# Designing an antibody Fv against tropinone reductase

The target sequence, from a flowering-plant tropinone reductase and possibly only part of the protein: MDGFSKDKRWNLQGMTALVTGGTKGIGYAIVEELAGLGARVHTCSRTITELNDCLLEWKAKGFRVTGSVCDVSNQAQREKLLNAVSSEFNGKLNVLIFQS

The starting Fv: VH: DVQLQESGPSLVKPSQTLSLTCSVTGDSISGGGWSWIRKFPGNRLEYMGYVFNEEYTYYNPSLKSRISITRDTSKNQYYLDLNSVTTEDTATYYCANGSGQYWGQGTLVTVSA VL: DIVLTQSPATLSVTPGNSVSLSCRASQSSDGEVHWYQQKSHESPRLLIKFDSQRMSGIPSRFSGSGSGTDFTLSINSVETEDFGMYFCQQDTVDSVTFGGGTKLEIK

Structure prediction before any mutation:
């Protein structure tokens, strides 16, 4: 119904994003908005259950979202996350949103 | 609908590697995490681990030196390898998605000489 | 590592009565547990996620509660199809563990 408004002004097709902490709160809203506008989004959560639960919901909505289980307060885990995301997006990460 | 099916040997000798395959239909395995769980005689469950990709895995510390969980997205399959098995590894092995909403039927693996 | 202790190990109940199944964590983690049912010759079935969120299709007689280290699965007016094993599970970045289970059986 109101998808024409999104199609007319804002389209993120071809954009890639990493949103940390995207399974709750503000992070969740950011993932929904970016993916709803056509971006490929990678997100993370501290638990496998919460992450997969959200990924199933987003898949059902037709969103292109992938995820990792990651404690972003841990430096080694952050570095591993960024390397994996860079590889996933073939070195092209357009947006990084660090939400803890 | 998402369906998972375990396949592999039902009998493995001690000291060998137990190798199982989970075939997934109805969804791509590349977008989420995928788990292995086993049930021992006596109805105790043990979470063995999960994989998102080769860089993001979790292994139960009690199994960490013996377990490997990998995937092949082109076949839409993921795998369990458990090295150096003993009779204590006799169990029904399940694959499941990472949130525990979808499970395979389970496959009994007996470790015996 | 986080140990989940379920009690009692076996719970005998007459259909129509209500029961509570206990799950206690050895330390507080994210404070959330998940509950599974497993009947004979079936795969585990997720009943409750995140302490109290009932899965679609699970009867309203099942409910979960608790926080910190003490969690409870309640079954109001047990029916004959409810008999079987019940497991709690927790997950964090570093640990995913199941409790030892409670067998619910007919009295």
């Amino acid at each position: 119904m109101d998808g024409f408004s999104k199609d007319k002004r804002w389209n993120l097709q071809g954009m890639t994003a990493l949103v940390t902490g995207g399974t709750k709160g503000i992070g969740y809203a950011i993932v929904e908005e970016l993916a709803g506008l056509g971006a490929r989004v990678h997100t993370c959560s501290r638990t496998i259950t919460e992450l997969n639960d959200c990924l199933l919901e987003w898949k059902a909505k037709g969103f292109r979202v992938t995820g990792s289980v990651c404690d972003v307060s841990n430096q080694a885990q952050r570095e591993k996350l960024l390397n994996a995301v860079s590889s996933e997006f073939n070195g092209k990460l357009n947006v990084l949103i660090f939400q803890s | 609908d998402v369906q998972l099916q375990e396949s592999g040997p039902s009998l493995v000798k001690p000291s060998q590697t137990l190798s199982l395959t989970c075939s997934v239909t109805g969804d791509s395995i590349s977008g989420g995490g995928w788990s292995w769980i086993r049930k021992f005689p006596g109805n105790r469950l043990e979470y063995m681990g999960y994989v998102f990709n080769e860089e993001y895995t979790y292994y139960n510390p009690s199994l960490k030196s013996r377990i490997s969980i990998t995937r092949d997205t082109s076949k839409n399959q993921y795998y369990l390898d458990l090295n150096s098995v003993t009779t204590e590894d006799t169990a029904t092995y399940y694959c499941a998605n990472g949130s525990g909403q979808y499970w395979g039927q389970g496959t009994l693996v007996t470790v015996s000489a | 590592d986080i140990v989940l202790t379920q009690s009692p190990a076996t719970l005998s109940v007459t259909p129509g009565n209500s029961v509570s199944l206990s799950c206690r964590a050895s330390q507080s983690s994210d404070g959330e547990v998940h509950w599974y049912q497993q009947k004979s010759h079936e795969s585990p079935r997720l009943l409750i996620k995140f302490d109290s969120q009932r899965m679609s299709g699970i009867p309203s007689r099942f409910s979960g509660s608790g926080s910190g280290t003490d969690f409870t699965l309640s079954i109001n007016s047990v029916e004959t199809e409810d008999f079987g094993m019940y497991f709690c599970q927790q997950d964090t970045v570093d640990s995913v563990t199941f409790g030892g289970g409670t067998k619910l059986e007919i009295k």

The site centred on a target helix running from Ile48 to Lys59. Around it lay a strand from Val65 to Val69, loop residues including Lys24, Arg46 and Thr47, and a second helix carrying Ala84. All structures and binding outcomes here were computed, and none came from an assay.

Binder residues are labelled VH or VL, and all others belong to the target. Numbering runs sequentially along each chain rather than following an antibody scheme.

At the start, VH Tyr50 and VH Phe52 covered Ile48 and Val69, while VL Asp91 hydrogen-bonded to Thr49 and the backbone of Ile48. Salt bridges joined VH Asp27 to Lys59 and VL Lys49 to Asp53.

## VH CDR-H1 and CDR-H2, facing the helix and strand

The first design swapped VH Ser30 to Glu, and predicted binding held steady. The serine, in CDR-H1, had no consistent target contact. The glutamate only grazed Lys59 and formed no salt bridge, while VL Val93 lost its packing on Arg46. An opposite charge nearby evidently was not enough, and the starting design stayed.

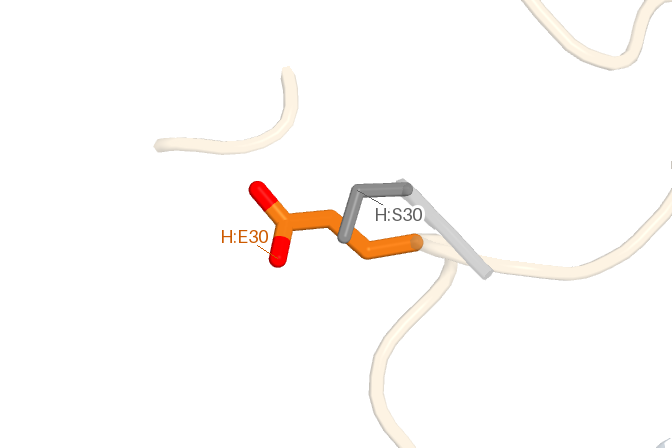
VH Ser30 to Glu, with the old side chain gray and the new one orange; target residues, blue in these close-ups, are too distant to appear here. Dashes in these pictures mark polar contacts in a single prediction; the description keeps to bonds found in a majority of the models.

Swapping VH Phe52 to Leu raised predicted binding. In CDR-H2, the phenylalanine had rested on Ile48, Leu51, Gly67 and Val69. Leucine kept the first two and exchanged the others for Ser68. VH Tyr56 moved its hydrogen bonding from the backbone of Lys80 and Leu81 to that of Val69. VH Ser99 also gained packing on Thr49, and the VH Ser28 backbone bonded to Lys59.

A smaller, more flexible hydrophobe may have let the loops settle better against the helix and strand. This became the best design so far.

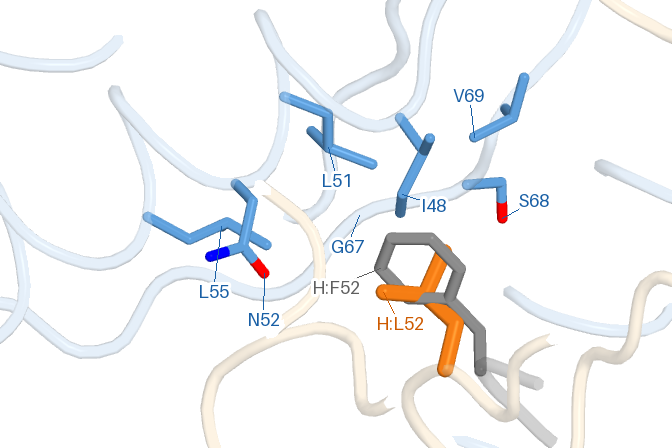
VH Phe52 to Leu, shown with Ile48, Leu51, Gly67, Ser68 and Val69.

## The VL side, around Thr49 and Arg46

VL Phe50 to Trp seemed to diminish affinity in the model. Both rings packed on Thr49 and Glu50 from CDR-L2, so the larger indole found no new partner. Meanwhile, the salt bridge from VL Asp30 to Arg46 disappeared. The extra bulk may have shifted the neighbouring CDR-L1, and phenylalanine was kept.

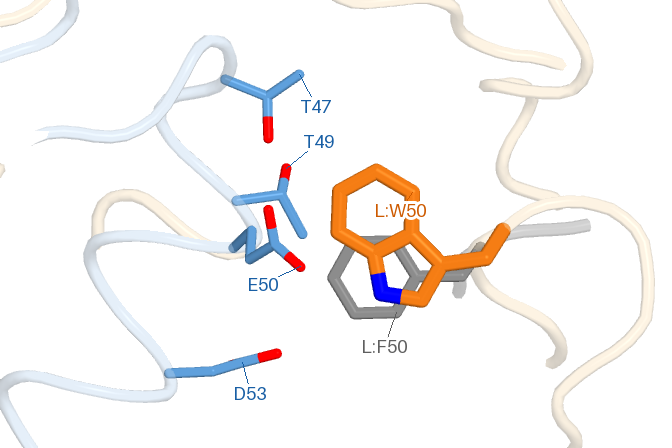
VL Phe50 to Trp, beside Thr47, Thr49, Glu50 and Asp53.

With VL Thr92 swapped to Glu, computed binding was essentially unaffected. The threonine in CDR-L3 had only brushed Arg46, whereas glutamate formed a salt bridge with it. Exposed ion pairs often do little more than repay the cost of shedding water, which may have been the case here. The swap was not carried forward.

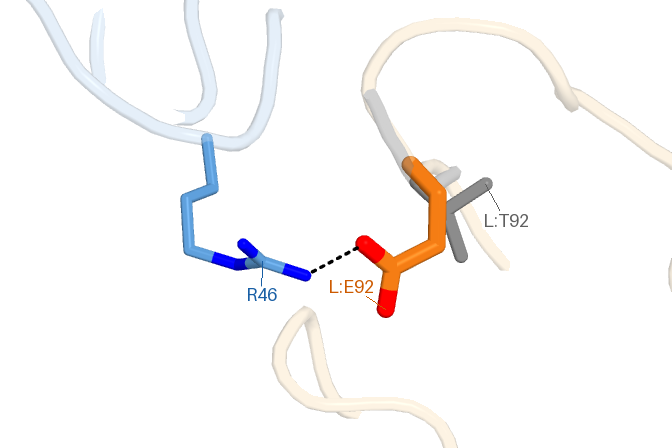
VL Thr92 to Glu, next to Arg46.

## CDR-H2 along the strand

The design with VH Thr57 to Pro was predicted to outperform the best design so far. Threonine had made only a marginal contact with Lys80, and proline had no steady contact at all, so the changes showed up in its neighbours. VH Glu55 gained a hydrogen bond to Ser68 and packed on Ser68 and Ala84. VH Tyr56 gave up its packing on Ser68 and Lys80 and its bond to the Val69 backbone.

Proline restricts the backbone, so it plausibly favoured a loop shape that presented VH Glu55 to the target. It was carried forward alongside VH Leu52.

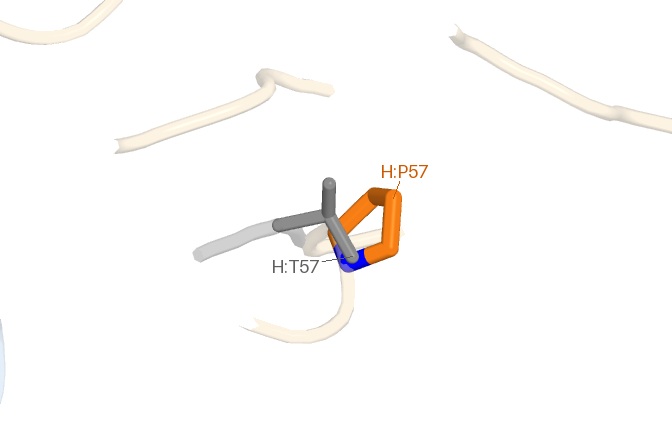
VH Thr57 to Pro, with no target residue near enough to be drawn.

## Around Asp53 and Asn52

Against the best design so far, VL Lys49 to Arg was predicted to bind worse. This framework lysine had both packed on Asp53 and formed a salt bridge with it. Arginine preserved the bridge but lost the packing.

Farther away, VH Glu55 left Ser68 and Ala84 and bonded to Ser87, while VH Ser30 and VH Tyr56 picked up hydrogen bonds to Lys59 and Lys80, respectively. The broad guanidinium group may have altered how the whole Fv sat, despite carrying the same charge. Lysine stayed.

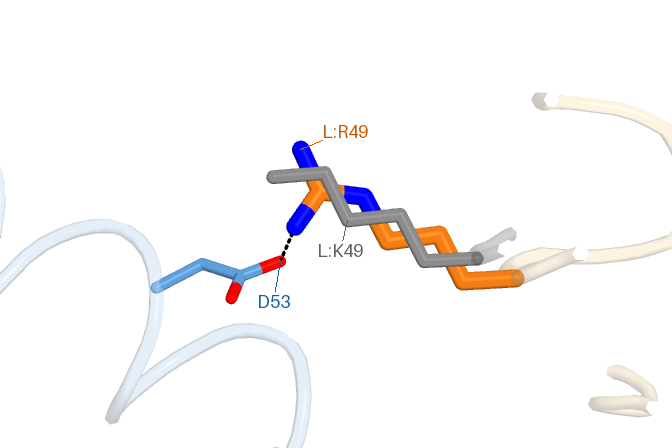
VL Lys49 to Arg, beside Asp53.

For VH Ser99 to Ile, the computed verdict was weaker binding. The CDR-H3 serine had nestled against Thr49, Asn52 and Asp53. Isoleucine kept Thr49 and Asp53 but lost Asn52, although VL Asp91 gained a bond to the Ile48 backbone. A bulky, branched hydrophobe probably suited this polar stretch of helix poorly, and it was dropped.

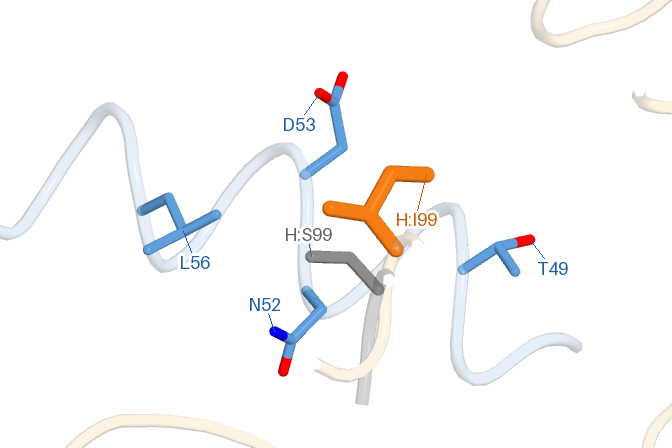
VH Ser99 to Ile, facing Thr49, Asn52, Asp53 and Leu56.

Changing VH Ser99 to Gly kept predicted binding steady. Glycine came only into light contact with Thr49 and Asn52, yet giving up the serine's packing had no clear cost. Together with the isoleucine result, this suggested that staying small mattered more than the hydroxyl did. Serine remained in place.

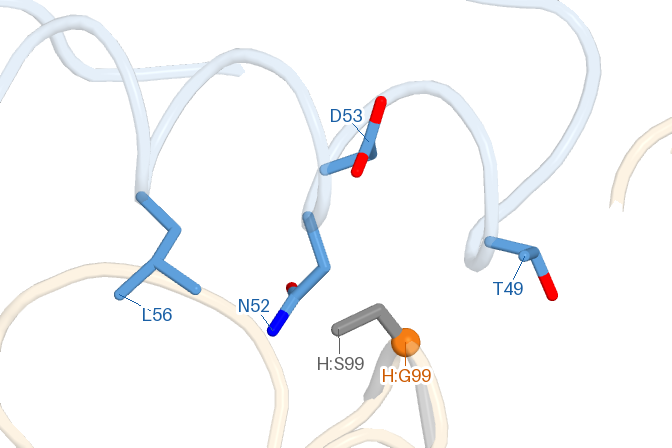
VH Ser99 to Gly, with Thr49, Asn52, Asp53 and Leu56.

## CDR-H1 and CDR-H3 along the helix

VH Ser28 to Ala appeared to leave modelled affinity intact. In the best design so far, the serine only skimmed Lys59. The alanine hydrogen-bonded to it through the backbone, an interaction that needs no particular side chain, and VL Lys49 lost its packing on Asp53. With no net gain, the swap was set aside.

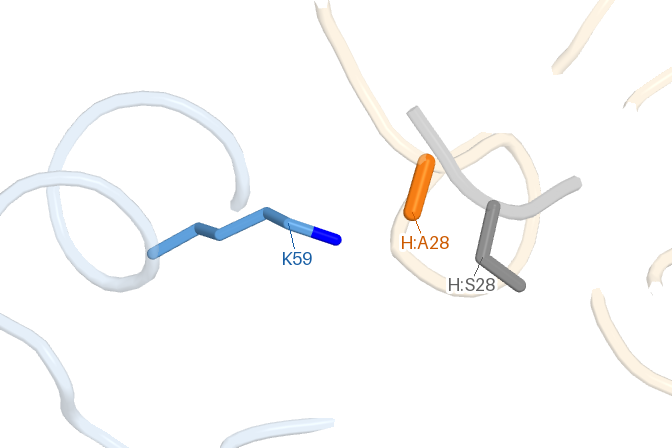
VH Ser28 to Ala, near Lys59.

With VH Gly98 swapped to Ala, predicted binding was better. The CDR-H3 glycine had hovered at the edge of contact with Ile48, Thr49 and Asn52, while alanine packed on Ile48 and Asn52. VH Ser99 gained a hydrogen bond to Asn52, and VL Asp91 packed on Ile48 and bonded to its backbone. Packing was lost between VH Leu52 and Leu51, and between VL Lys49 and Asp53.

The methyl group likely filled a small gap and may also have steadied the short loop. This became the best design so far.

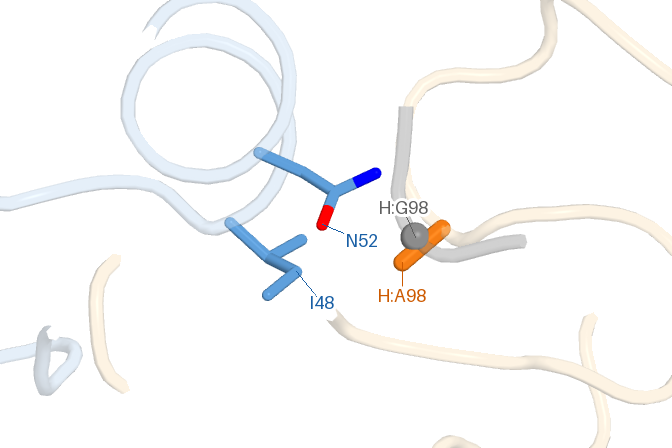
VH Gly98 to Ala, against Ile48 and Asn52.

The design carrying VH Ser30 to Ala performed like the best design so far in the prediction. By then, the serine's backbone was hydrogen-bonded to Lys59, whereas alanine made only a glancing contact. That bond apparently contributed little, and serine was retained.

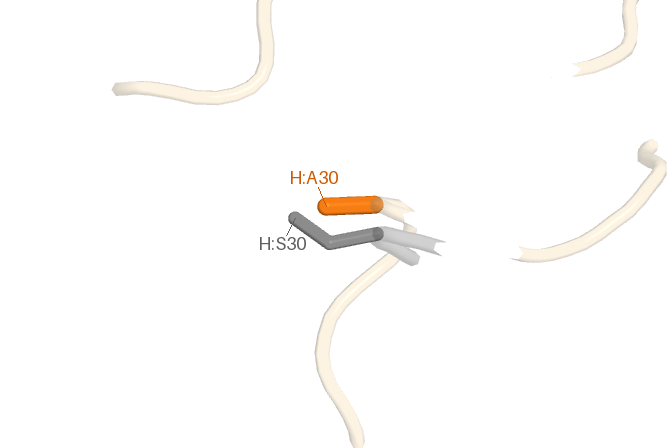
VH Ser30 to Ala, with no target residue within drawing range.

## The VL aromatic and CDR-L3 positions

VL Phe50 to Trp was tried again, now with VH Pro57 and VH Ala98 present, and was predicted to bind worse than the best design so far. Phenylalanine reached Thr49, Glu50 and Asp53, but tryptophan missed Asp53. VL Glu32 lost its salt bridge to Lys24, though it also escaped the like charge of Glu50.

New contacts from VH Ser99 to Asp53 and from VL Val93 to Arg46 did not compensate. In both backgrounds the indole cost a CDR-L1 salt bridge, suggesting it was too large here, and it was again discarded.

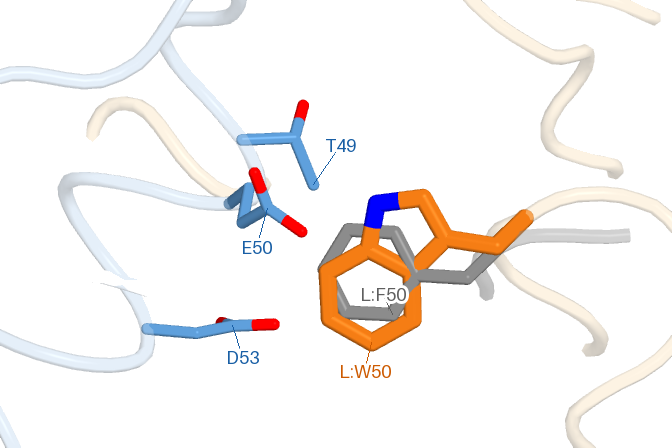
VL Phe50 to Trp, shown with Thr49, Glu50 and Asp53.

For VL Thr92 to Trp, the predicted verdict was poorer binding. Tryptophan turned faint contacts with Arg46 and Thr47 into real packing, and VL Val93 also packed on Arg46. However, Asp53 lost both its hydrogen bond from VH Gln101 and its packing with VL Phe50. VL Glu32 moved away from Glu50 as well.

Since glutamate had been tolerated here, the rigid bulk of the indole may have tilted the Fv away from the helix. Threonine stayed.

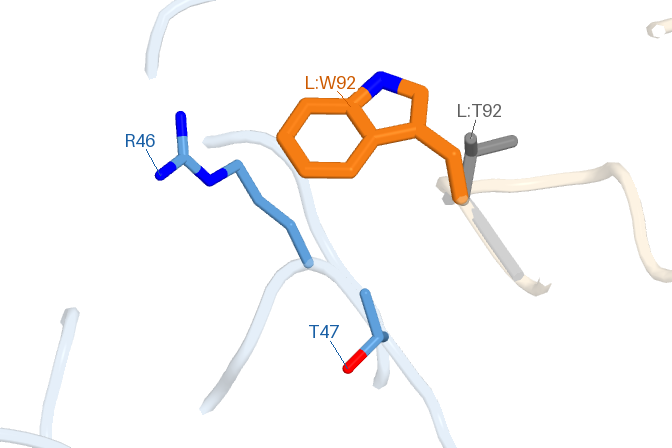
VL Thr92 to Trp, beside Arg46 and Thr47.

## CDR-H1 and Lys59

Swapping VH Ser30 to Thr left computed binding about level. Both residues bonded to Lys59 through the backbone, and the loss of the salt bridge between VL Asp30 and Arg46 carried no clear penalty. Glutamate, alanine and threonine had all matched serine, so this side chain seemed to matter little. The swap was not adopted.

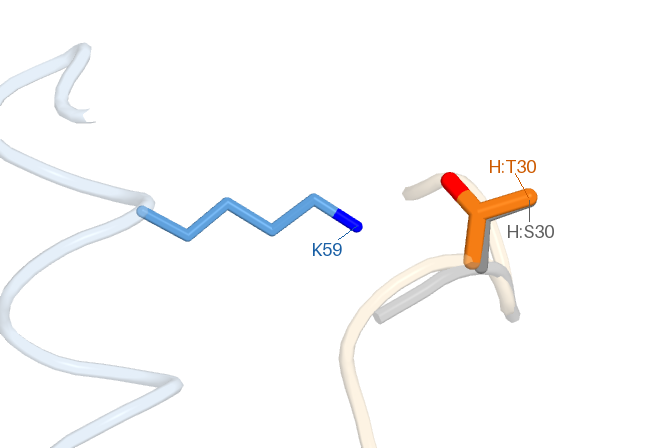
VH Ser30 to Thr, next to Lys59.

VH Asp27 to His seemed to weaken the modelled affinity. Aspartate had formed a salt bridge with Lys59, while histidine, usually uncharged at neutral pH, only packed on Leu56 and Lys59. The VH Ser28 backbone bond to Lys59 and the VL Phe50 contact with Asp53 also went.

VL Val93 gained packing on Arg46 and VL Glu32 drew away from Glu50, but neither offset the losses. The negative charge probably helped hold CDR-H1 against this end of the helix, and aspartate was kept.

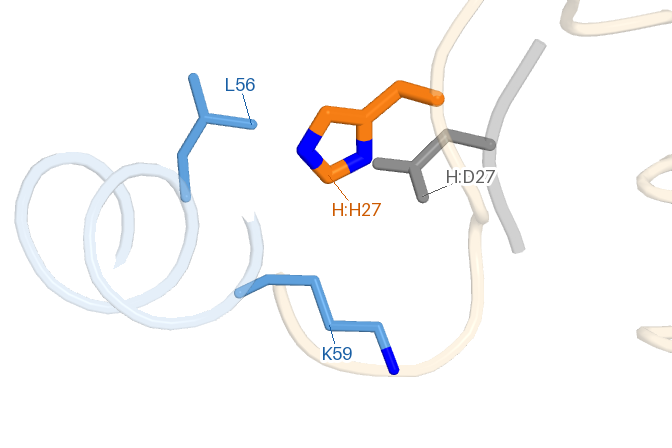
VH Asp27 to His, with Leu56 and Lys59.

## What this target wants from a binder

The best design overall combined VH Phe52 to Leu, VH Thr57 to Pro and VH Gly98 to Ala. It was predicted to bind far better than the start, with a confidently modelled interface.

Its sequence: VH: DVQLQESGPSLVKPSQTLSLTCSVTGDSISGGGWSWIRKFPGNRLEYMGYVLNEEYPYYNPSLKSRISITRDTSKNQYYLDLNSVTTEDTATYYCANASGQYWGQGTLVTVSA VL: DIVLTQSPATLSVTPGNSVSLSCRASQSSDGEVHWYQQKSHESPRLLIKFDSQRMSGIPSRFSGSGSGTDFTLSINSVETEDFGMYFCQQDTVDSVTFGGGTKLEIK

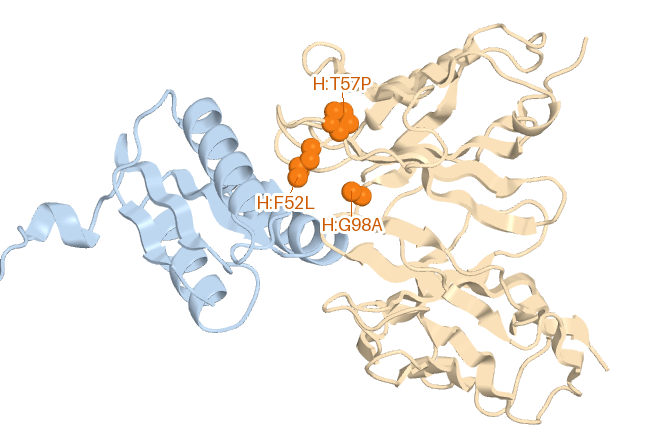
The whole final complex, with the target pale blue, the binder pale orange and side chains that differ from the start as orange spheres.

The predictions favoured a close fit around Ile48, Thr49 and Asn52, with alanine at VH 98 and a small residue, serine or glycine, at VH 99. VH Tyr50, VL His34 and VL Asp91 also gripped this region, though they were never varied. Along the strand, the predictions preferred leucine at VH 52 and proline at VH 57, with VH Glu55 meeting Ser68 and Ala84.

They also favoured keeping aspartate at VH 27 opposite Lys59, lysine at VL 49 opposite Asp53, and phenylalanine at VL 50 against the helix. The swaps tried at VH 28 and VH 30 made little difference, as did an added salt bridge from VL 92.

The main thing to avoid was excess bulk. Tryptophan at VL 50 or VL 92, isoleucine at VH 99 and arginine at VL 49 all lowered predicted binding, as did trading the charge at VH 27 for histidine.